Interviewer: The target is a molybdate transport system regulatory protein from Carboxydocella, possibly just one domain of it: MEVRWKAWLVYDDKAVGGSGLCALLKAIQQYGSLNQAAQKLGISYRQAWGRLRKAEAVLQRELVYKQTGGENGGGMSLTGDGERLLLFFEQMTAEINAVVSYWQQRKPF

The starting binder is an antibody Fv, with each chain numbered sequentially: VH: QVQLQESGPGLVAPSQSLSITCTVSGFSLTDYPVNWVRQPPGKGLEWLGMILVLGFTHYNSALKSRLSISKDNSKSQVFLKMNSLHTDDTARYYCARAYFFALDYWGQGTTLTVSS VL: DIVLTQSPASLSASVGETVTITCRASGNIDADLAWYQQKQGKSPQLLVYYARKLKDGVPSRFSGSGSGTQYSLKINSLQPDDFGSYYCQHADSQTSTFGGGTKLEIK

A model of the two together, with the target as the first chain:
Amino acid sequence: MEVRWKAWLVYDDKAVGGSGLCALLKAIQQYGSLNQAAQKLGISYRQAWGRLRKAEAVLQRELVYKQTGGENGGGMSLTGDGERLLLFFEQMTAEINAVVSYWQQRKPF
Amino acid sequence: QVQLQESGPGLVAPSQSLSITCTVSGFSLTDYPVNWVRQPPGKGLEWLGMILVLGFTHYNSALKSRLSISKDNSKSQVFLKMNSLHTDDTARYYCARAYFFALDYWGQGTTLTVSS
Amino acid sequence: DIVLTQSPASLSASVGETVTITCRASGNIDADLAWYQQKQGKSPQLLVYYARKLKDGVPSRFSGSGSGTQYSLKINSLQPDDFGSYYCQHADSQTSTFGGGTKLEIK
């Protein structure tokens, strides 16, 4: 038997996103490119972009900004708000995983 | 102006225990994990352990039986204790703040010599 | 447990050269890798985290790359201030480990 958990962020009763959004923000920080981040996550560019736009619309904050290098080029970086959101989720996840690890060793089966 | 500063005994005899204090400023221990790392003279870096924001700890598996990390958030202090010291524990001991689990700010370190 | 193998252990180079230091992980670390510079007698300083992200204030002649198990730190156009030791680190929410280090010396 294995304990699993799931969390998602909510603002004004609307879903911002969960682990999928945060994996995307992390991949953007790692690769500097939405296309490469999407490829890493096994989703389309359109799906990745839609996920970001939904989160930003709900939060009324920019989480990313584009660095235009031309119509076919350019990169993407996290904003200060995007980085703070990712750090929050990463640290919360680390703490929850420690709690889960404690109870995982105390399963009845 | 993030700063960490280690304070320890300097010289300790074998089989005794070590206590080192890390005093932090410019950030809160309720916001960032802190790690302990040591470096023997002329050698590389060795991770000892960390304390998470809520006080959960993780340790280097090879040293876990001898290590204890704790903190006092109100005093901005993190503590490292190590038991049953050997001469091989002679090293410079650092505390460092974690940012995405990388160590973005380090103390100056404090030297521990274990000598009989 | 993840083991990091750095190469080379030591390297001599001249000012103005470009050097590459590598870090190989014993298993996939998914770009959870950082690079540190340590000058003689000083504390380590973070250069790169998440394999590629430069810490603010780090000169752009430093760059990180890699994925999976293979990672590199590249230093373009070496300056006198770049000589010292370099360490890679893998860390997650439960463990951390360092590579053995690379000493970069002036030729």

How does it sit?

Designer: It lies across target helices. The heavy chain covers the stretch from target E83 to V99: heavy Y99 and F100 meet the area around L87, while heavy L52, L54 and F56 rest farther along, between A94 and V99. The light chain mainly faces a polar patch of target K26, Q29, Q30 and K40. These structures and the binding effects that follow, however plausible, are computed and not measured.

Interviewer: What does heavy F to R at position 100 do?

Designer: It is predicted to diminish binding. The phenylalanine packs against target E83, L86, L87 and E90. Arginine keeps the leucines, forms a salt bridge with E90 and hydrogen-bonds to Q29. Light K53 also pairs with target E83, but heavy Y99 loses its bond there. The new polar contacts apparently cannot replace a ring lying on leucines.

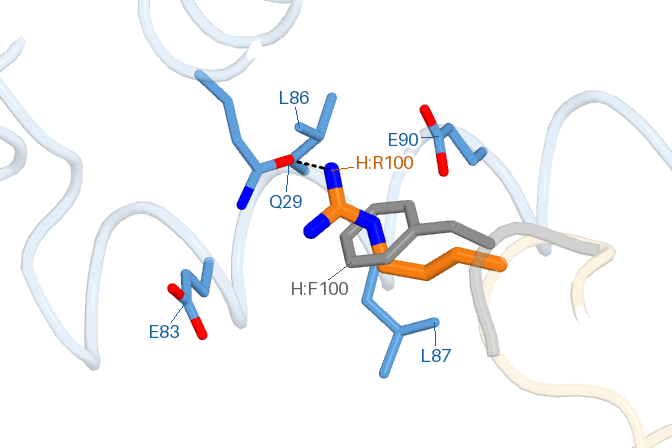
Heavy F to R at position 100, with the old side chain gray, the new one orange, and target Q29, E83, L86, L87 and E90 blue. Only one of the repeated predictions is pictured each time, with dashes for its possible hydrogen bonds; the description keeps to bonds found in a majority of the models.

Interviewer: And light Y to N at position 50?

Designer: That variant scores level with the start, which remains the working design. Tyrosine's packing on target K26, Q29 and Q30 gives way to a hydrogen bond with Q29, seemingly an even trade.

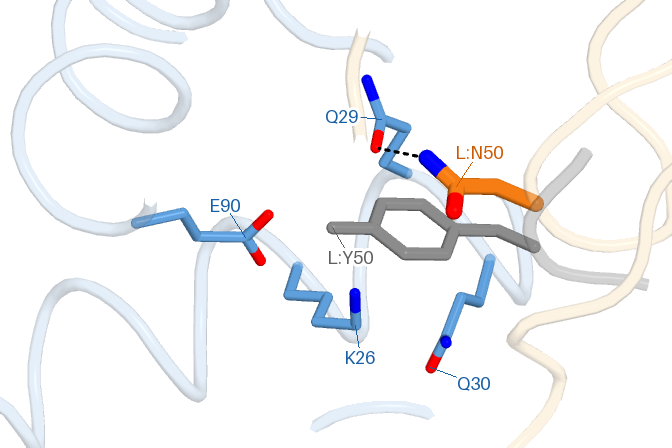
Light Y to N at position 50, beside target K26, Q29, Q30 and E90.

Interviewer: Suppose light Y goes to K at position 50, with heavy P to V at position 33.

Designer: Predicted binding is about unchanged. The lysine forms a salt bridge with target E90 but sits near the positive K26, so attraction and repulsion may cancel. Heavy P33 only grazes target Q91, and valine makes no lasting contact.

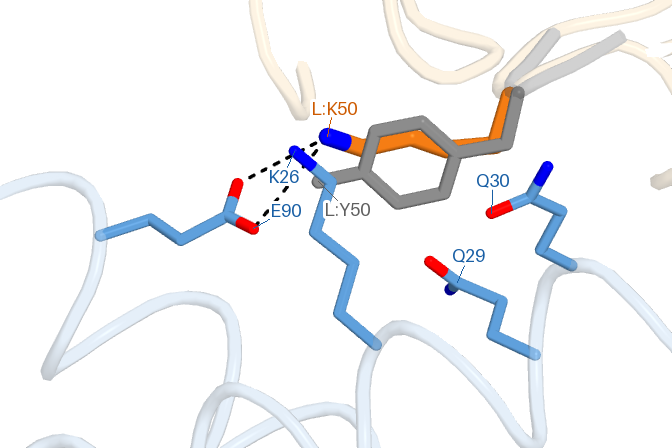
Light Y to K at position 50, among target K26, Q29, Q30 and E90.

Interviewer: What about heavy L to K at position 54 and F to T at position 100?

Designer: The pair is predicted to bind much more weakly, and no reliable pose emerges. In the working design, heavy L54 packs on target E95 and bonds to it through the backbone, while heavy F100 covers the target leucines. Both nonpolar side chains go at once, so neither can be singled out.

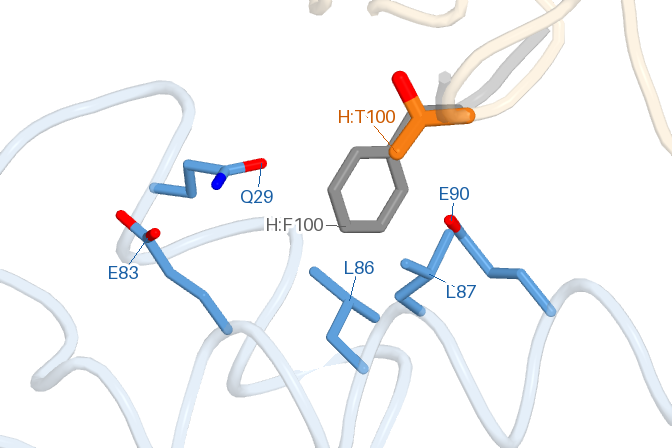
Heavy F to T at position 100, with target Q29, E83, L86, L87 and E90.

Interviewer: How do heavy P to K at position 33 and F to W at position 101 fare?

Designer: They score below the working design. Tryptophan packs on target A94 just as phenylalanine does. Lysine gains a hydrogen bond to target Q91, but heavy D31 loses its backbone bond to that residue, so one bond may simply displace another.

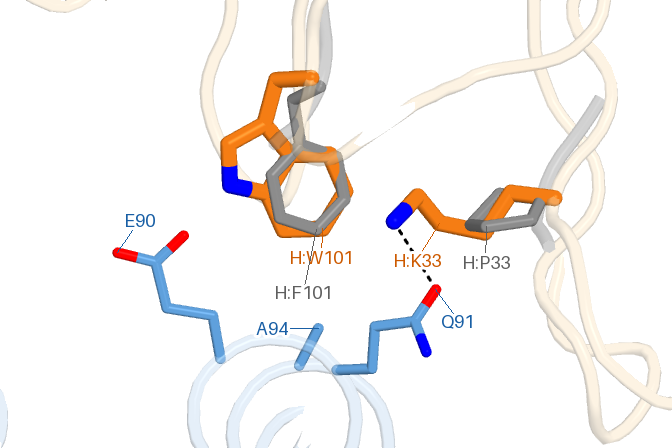
Heavy P to K at position 33 and F to W at position 101, near target E90, Q91 and A94.

Interviewer: Take light D to N at position 32.

Designer: This substitution is predicted to boost binding, and the variant becomes the working design. A salt bridge with target K26 turns into a neutral hydrogen bond. The contacts alone don't explain the gain, though an amide may cost less to strip of water than a charged carboxylate.

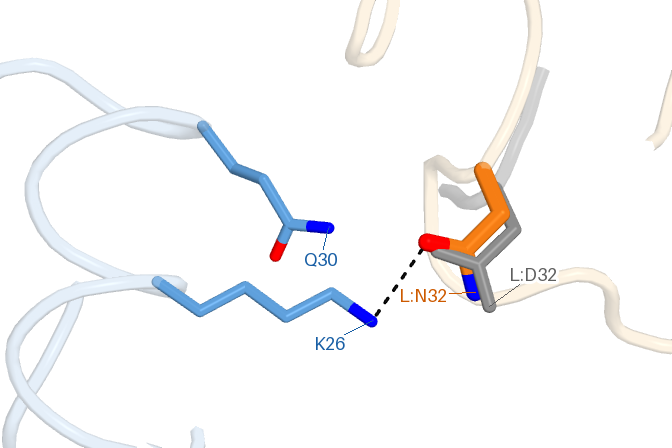
Light D to N at position 32, beside target K26 and Q30.

Interviewer: What happens with heavy F to Y at position 56?

Designer: The variant is predicted to bind more weakly. Either ring packs on target A98 and V99. Those side chains are nonpolar, so the added hydroxyl plausibly lacks a partner.

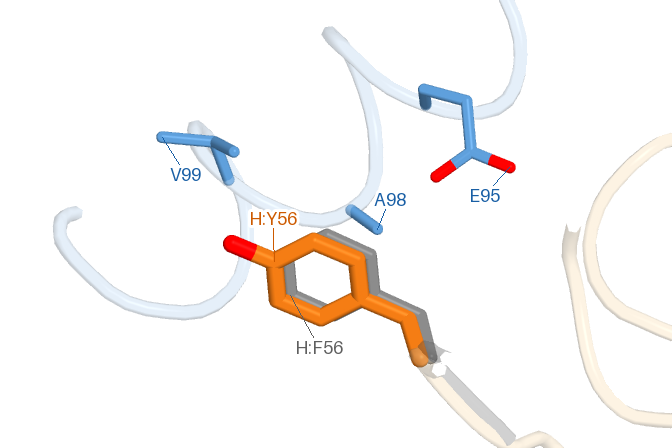
Heavy F to Y at position 56, with target E95, A98 and V99.

Interviewer: And heavy D to H at position 31, with L to N at position 52?

Designer: That scores far below the working design and leaves the pose uncertain. Beforehand, heavy D31 makes a backbone bond to target Q91, and heavy L52 packs on A94 and E95. Losing the leucine's nonpolar surface is a possible cause, but the substitutions cannot be separated.

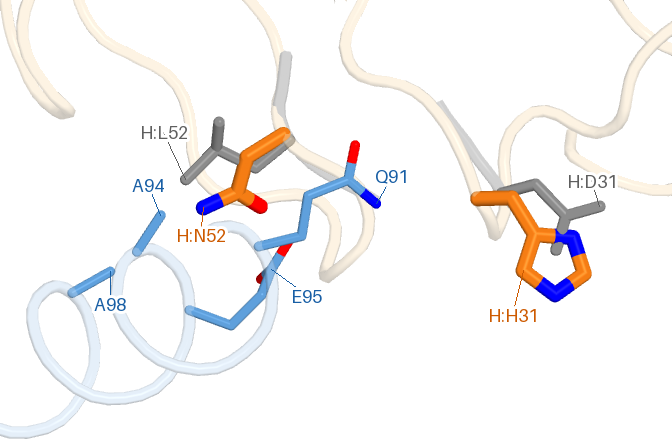
Heavy D to H at position 31 and L to N at position 52, laid onto the earlier design's pose near target Q91, A94, E95 and A98.

Interviewer: How about heavy L to Y at position 52 and light Y to D at position 50?

Designer: Much weaker binding is predicted, again without a dependable pose. Tyrosine may crowd the space heavy L52 fills against target A94 and E95. Light Y50, besides packing, now hydrogen-bonds to target E90, which could repel an aspartate. Either could be responsible.

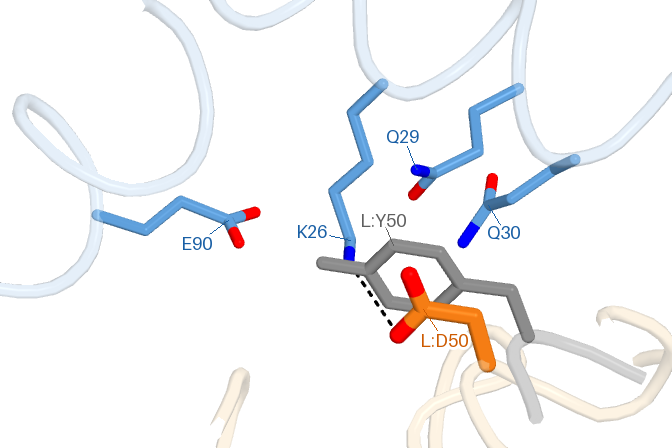
Light Y to D at position 50, with target K26, Q29, Q30 and E90.

Interviewer: What if light Y to N at position 50 comes with light S to D at position 93?

Designer: This variant is predicted to bind more tightly, and both substitutions enter the working design. The asparagine gives up tyrosine's bond to target E90, but hydrogen-bonds to K26 and Q29 and packs on Q30. The aspartate keeps serine's contact with target A94 and adds a bond to N97, while heavy F101 comes off A94. Asparagine alone was neutral earlier, which hints at the aspartate, but light position 32 has changed since, so the credit stays open.

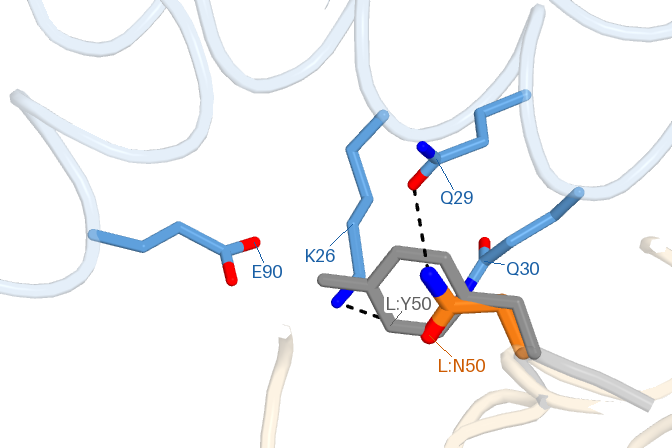
Light Y to N at position 50, facing target K26, Q29, Q30 and E90.

Interviewer: Consider heavy D to R at position 31 and Y to F at position 99.

Designer: Together they are predicted to diminish binding. Arginine preserves the backbone bond to target Q91. Phenylalanine still packs on target L87 but has no hydroxyl for E83. That missing bond is the visible loss, though the charge reversal could also matter.

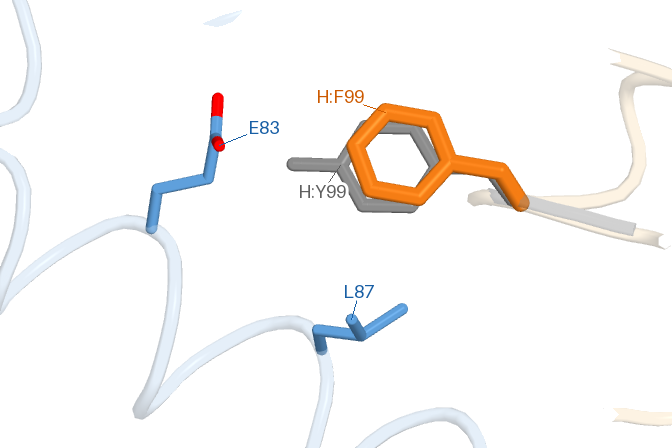
Heavy Y to F at position 99, beside target E83 and L87.

Interviewer: What of light D to T at position 30 and A to L at position 31?

Designer: The variant scores below the working design. Threonine retains the backbone bond to target Q30. Leucine keeps alanine's packing on Q30, adds a backbone bond to it and reaches target Y31. These contacts don't account for the drop; removing a negative charge near target K40 might.

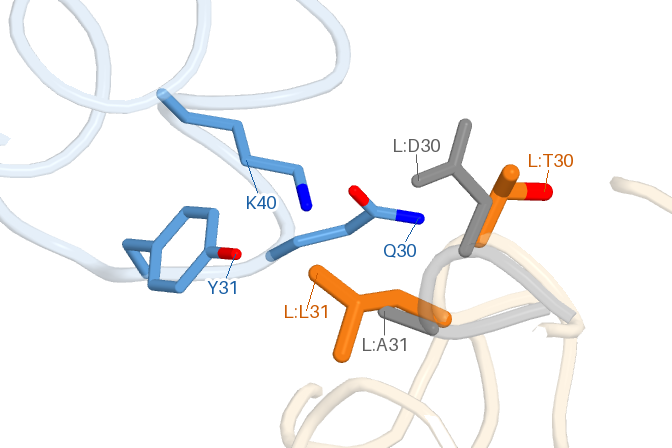
Light D to T at position 30 and A to L at position 31, with target Q30, Y31 and K40.

Interviewer: And heavy F to H at position 101?

Designer: Predicted binding holds about steady, and phenylalanine stays. By now it only brushes target E90, and histidine only brushes K26 and E90, so little seems to rest on this side chain.

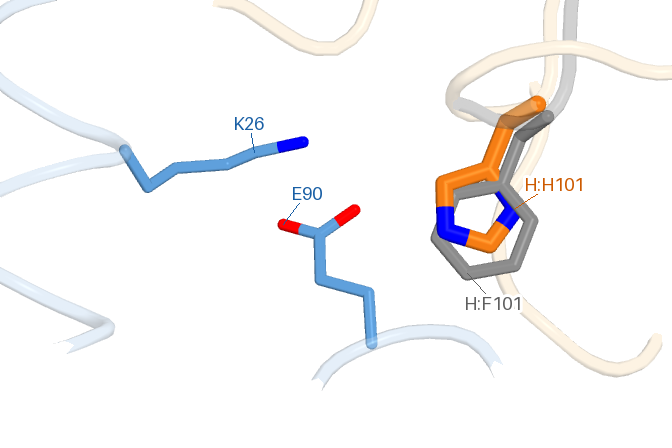
Heavy F to H at position 101, near target K26 and E90.

Interviewer: What follows from heavy Y to N at position 32, with light N to Y at position 50?

Designer: Weaker binding is predicted. The restored tyrosine packs on target K26 and Q29 without asparagine's hydrogen bonds, and heavy F101 returns to A94. Heavy position 32, already marginal, loses its faint touch on target L87 and still skims Q91. The lost bonds may matter in this setting, but the heavy substitution could share the cost.

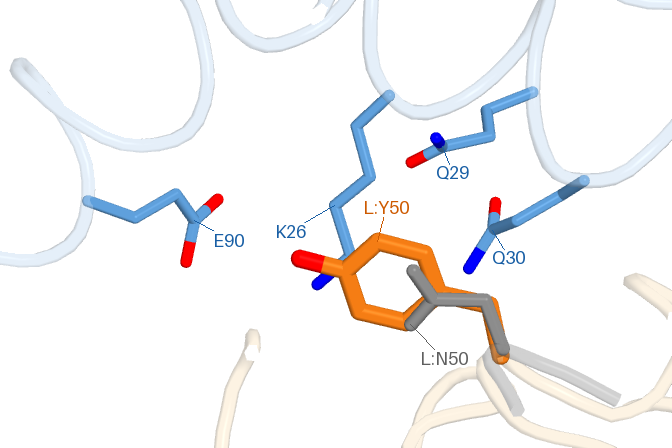
Light N to Y at position 50, among target K26, Q29, Q30 and E90.

Interviewer: How does heavy V to I at position 53 do alongside light A to V at position 51?

Designer: The pair scores above the working design and is carried forward. Isoleucine keeps the backbone bond to target E95 and adds packing on Q91. Valine reaches target Q30, where alanine has no stable contact. Light D30 gains a backbone bond to target K40, and light N50 packs on K26 and bonds to its backbone. Meanwhile heavy F100 leaves target E90 and light A31 leaves Q30. Slightly larger side chains seem to improve the fit, though their shares are unknown.

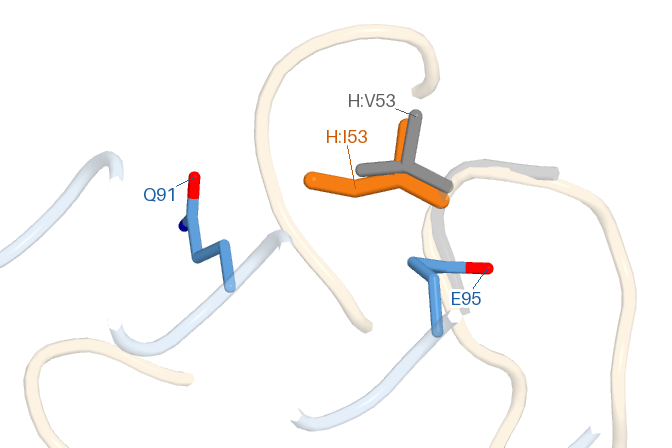
Heavy V to I at position 53, beside target Q91 and E95.

Interviewer: What about heavy Y to L at position 99 and F to N at position 100?

Designer: This variant is predicted to bind more weakly. Both new residues touch target L87, but the hydrogen bond to E83 goes, as does packing on E83 and L86. Heavy D31 also loses its bond to target Q91. Smaller side chains apparently leave this patch poorly covered.

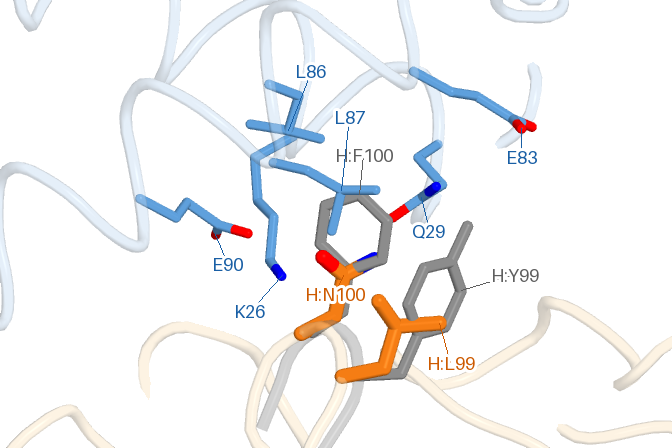
Heavy Y to L at position 99 and F to N at position 100, with target K26, Q29, E83, L86, L87 and E90.

Interviewer: And heavy F to Y at position 56, with light N to S at position 32?

Designer: It scores below the working design. Tyrosine packs on target A98 and V99 as phenylalanine does, but was already unfavorable alone. Serine hardly reaches target K26, losing asparagine's hydrogen bond. Light D30 loses its backbone bond to target K40, although heavy F100 regains E90.

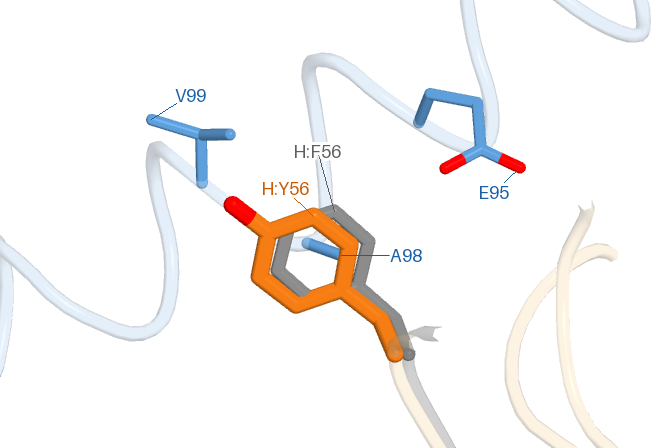
Heavy F to Y at position 56, near target E95, A98 and V99.

Interviewer: Which design is best overall?

Designer: The one with heavy I53 and light N32, N50, V51 and D93. It is predicted to bind far more tightly than the start, with a confidently modelled interface: VH: QVQLQESGPGLVAPSQSLSITCTVSGFSLTDYPVNWVRQPPGKGLEWLGMILILGFTHYNSALKSRLSISKDNSKSQVFLKMNSLHTDDTARYYCARAYFFALDYWGQGTTLTVSS VL: DIVLTQSPASLSASVGETVTITCRASGNIDANLAWYQQKQGKSPQLLVYNVRKLKDGVPSRFSGSGSGTQYSLKINSLQPDDFGSYYCQHADDQTSTFGGGTKLEIK

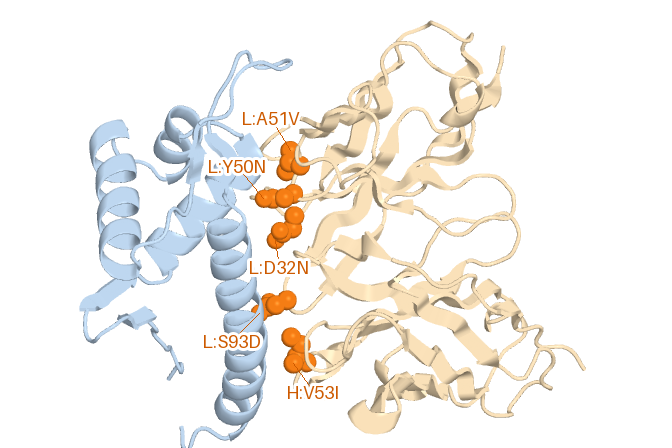
The final complex, with the target pale blue, the binder pale orange and side chains that differ from the start as orange spheres.

Interviewer: So what does this target want from a binder?

Designer: On the heavy chain, the predictions favor nonpolar cover for the helical surface: F100 on target L86 and L87, L52 on A94, and F56 on A98 and V99. Heavy Y99 offers a hydroxyl to target E83, while heavy I53 and L54 hold E95 through their backbones.

On the light chain, they favor neutral amides at positions 32 and 50, facing target K26 and Q29. The best design also has light V51 on target Q30, light D30 near K40 and light D93 bonding to N97, though none is tested alone.

They argue against a hydroxyl at heavy 56 and, from paired substitutions, against replacing heavy L52 or Y99. Every variant that gives up heavy F100 scores lower, even one that gains a salt bridge, so extra contacts alone are a poor guide to predicted binding.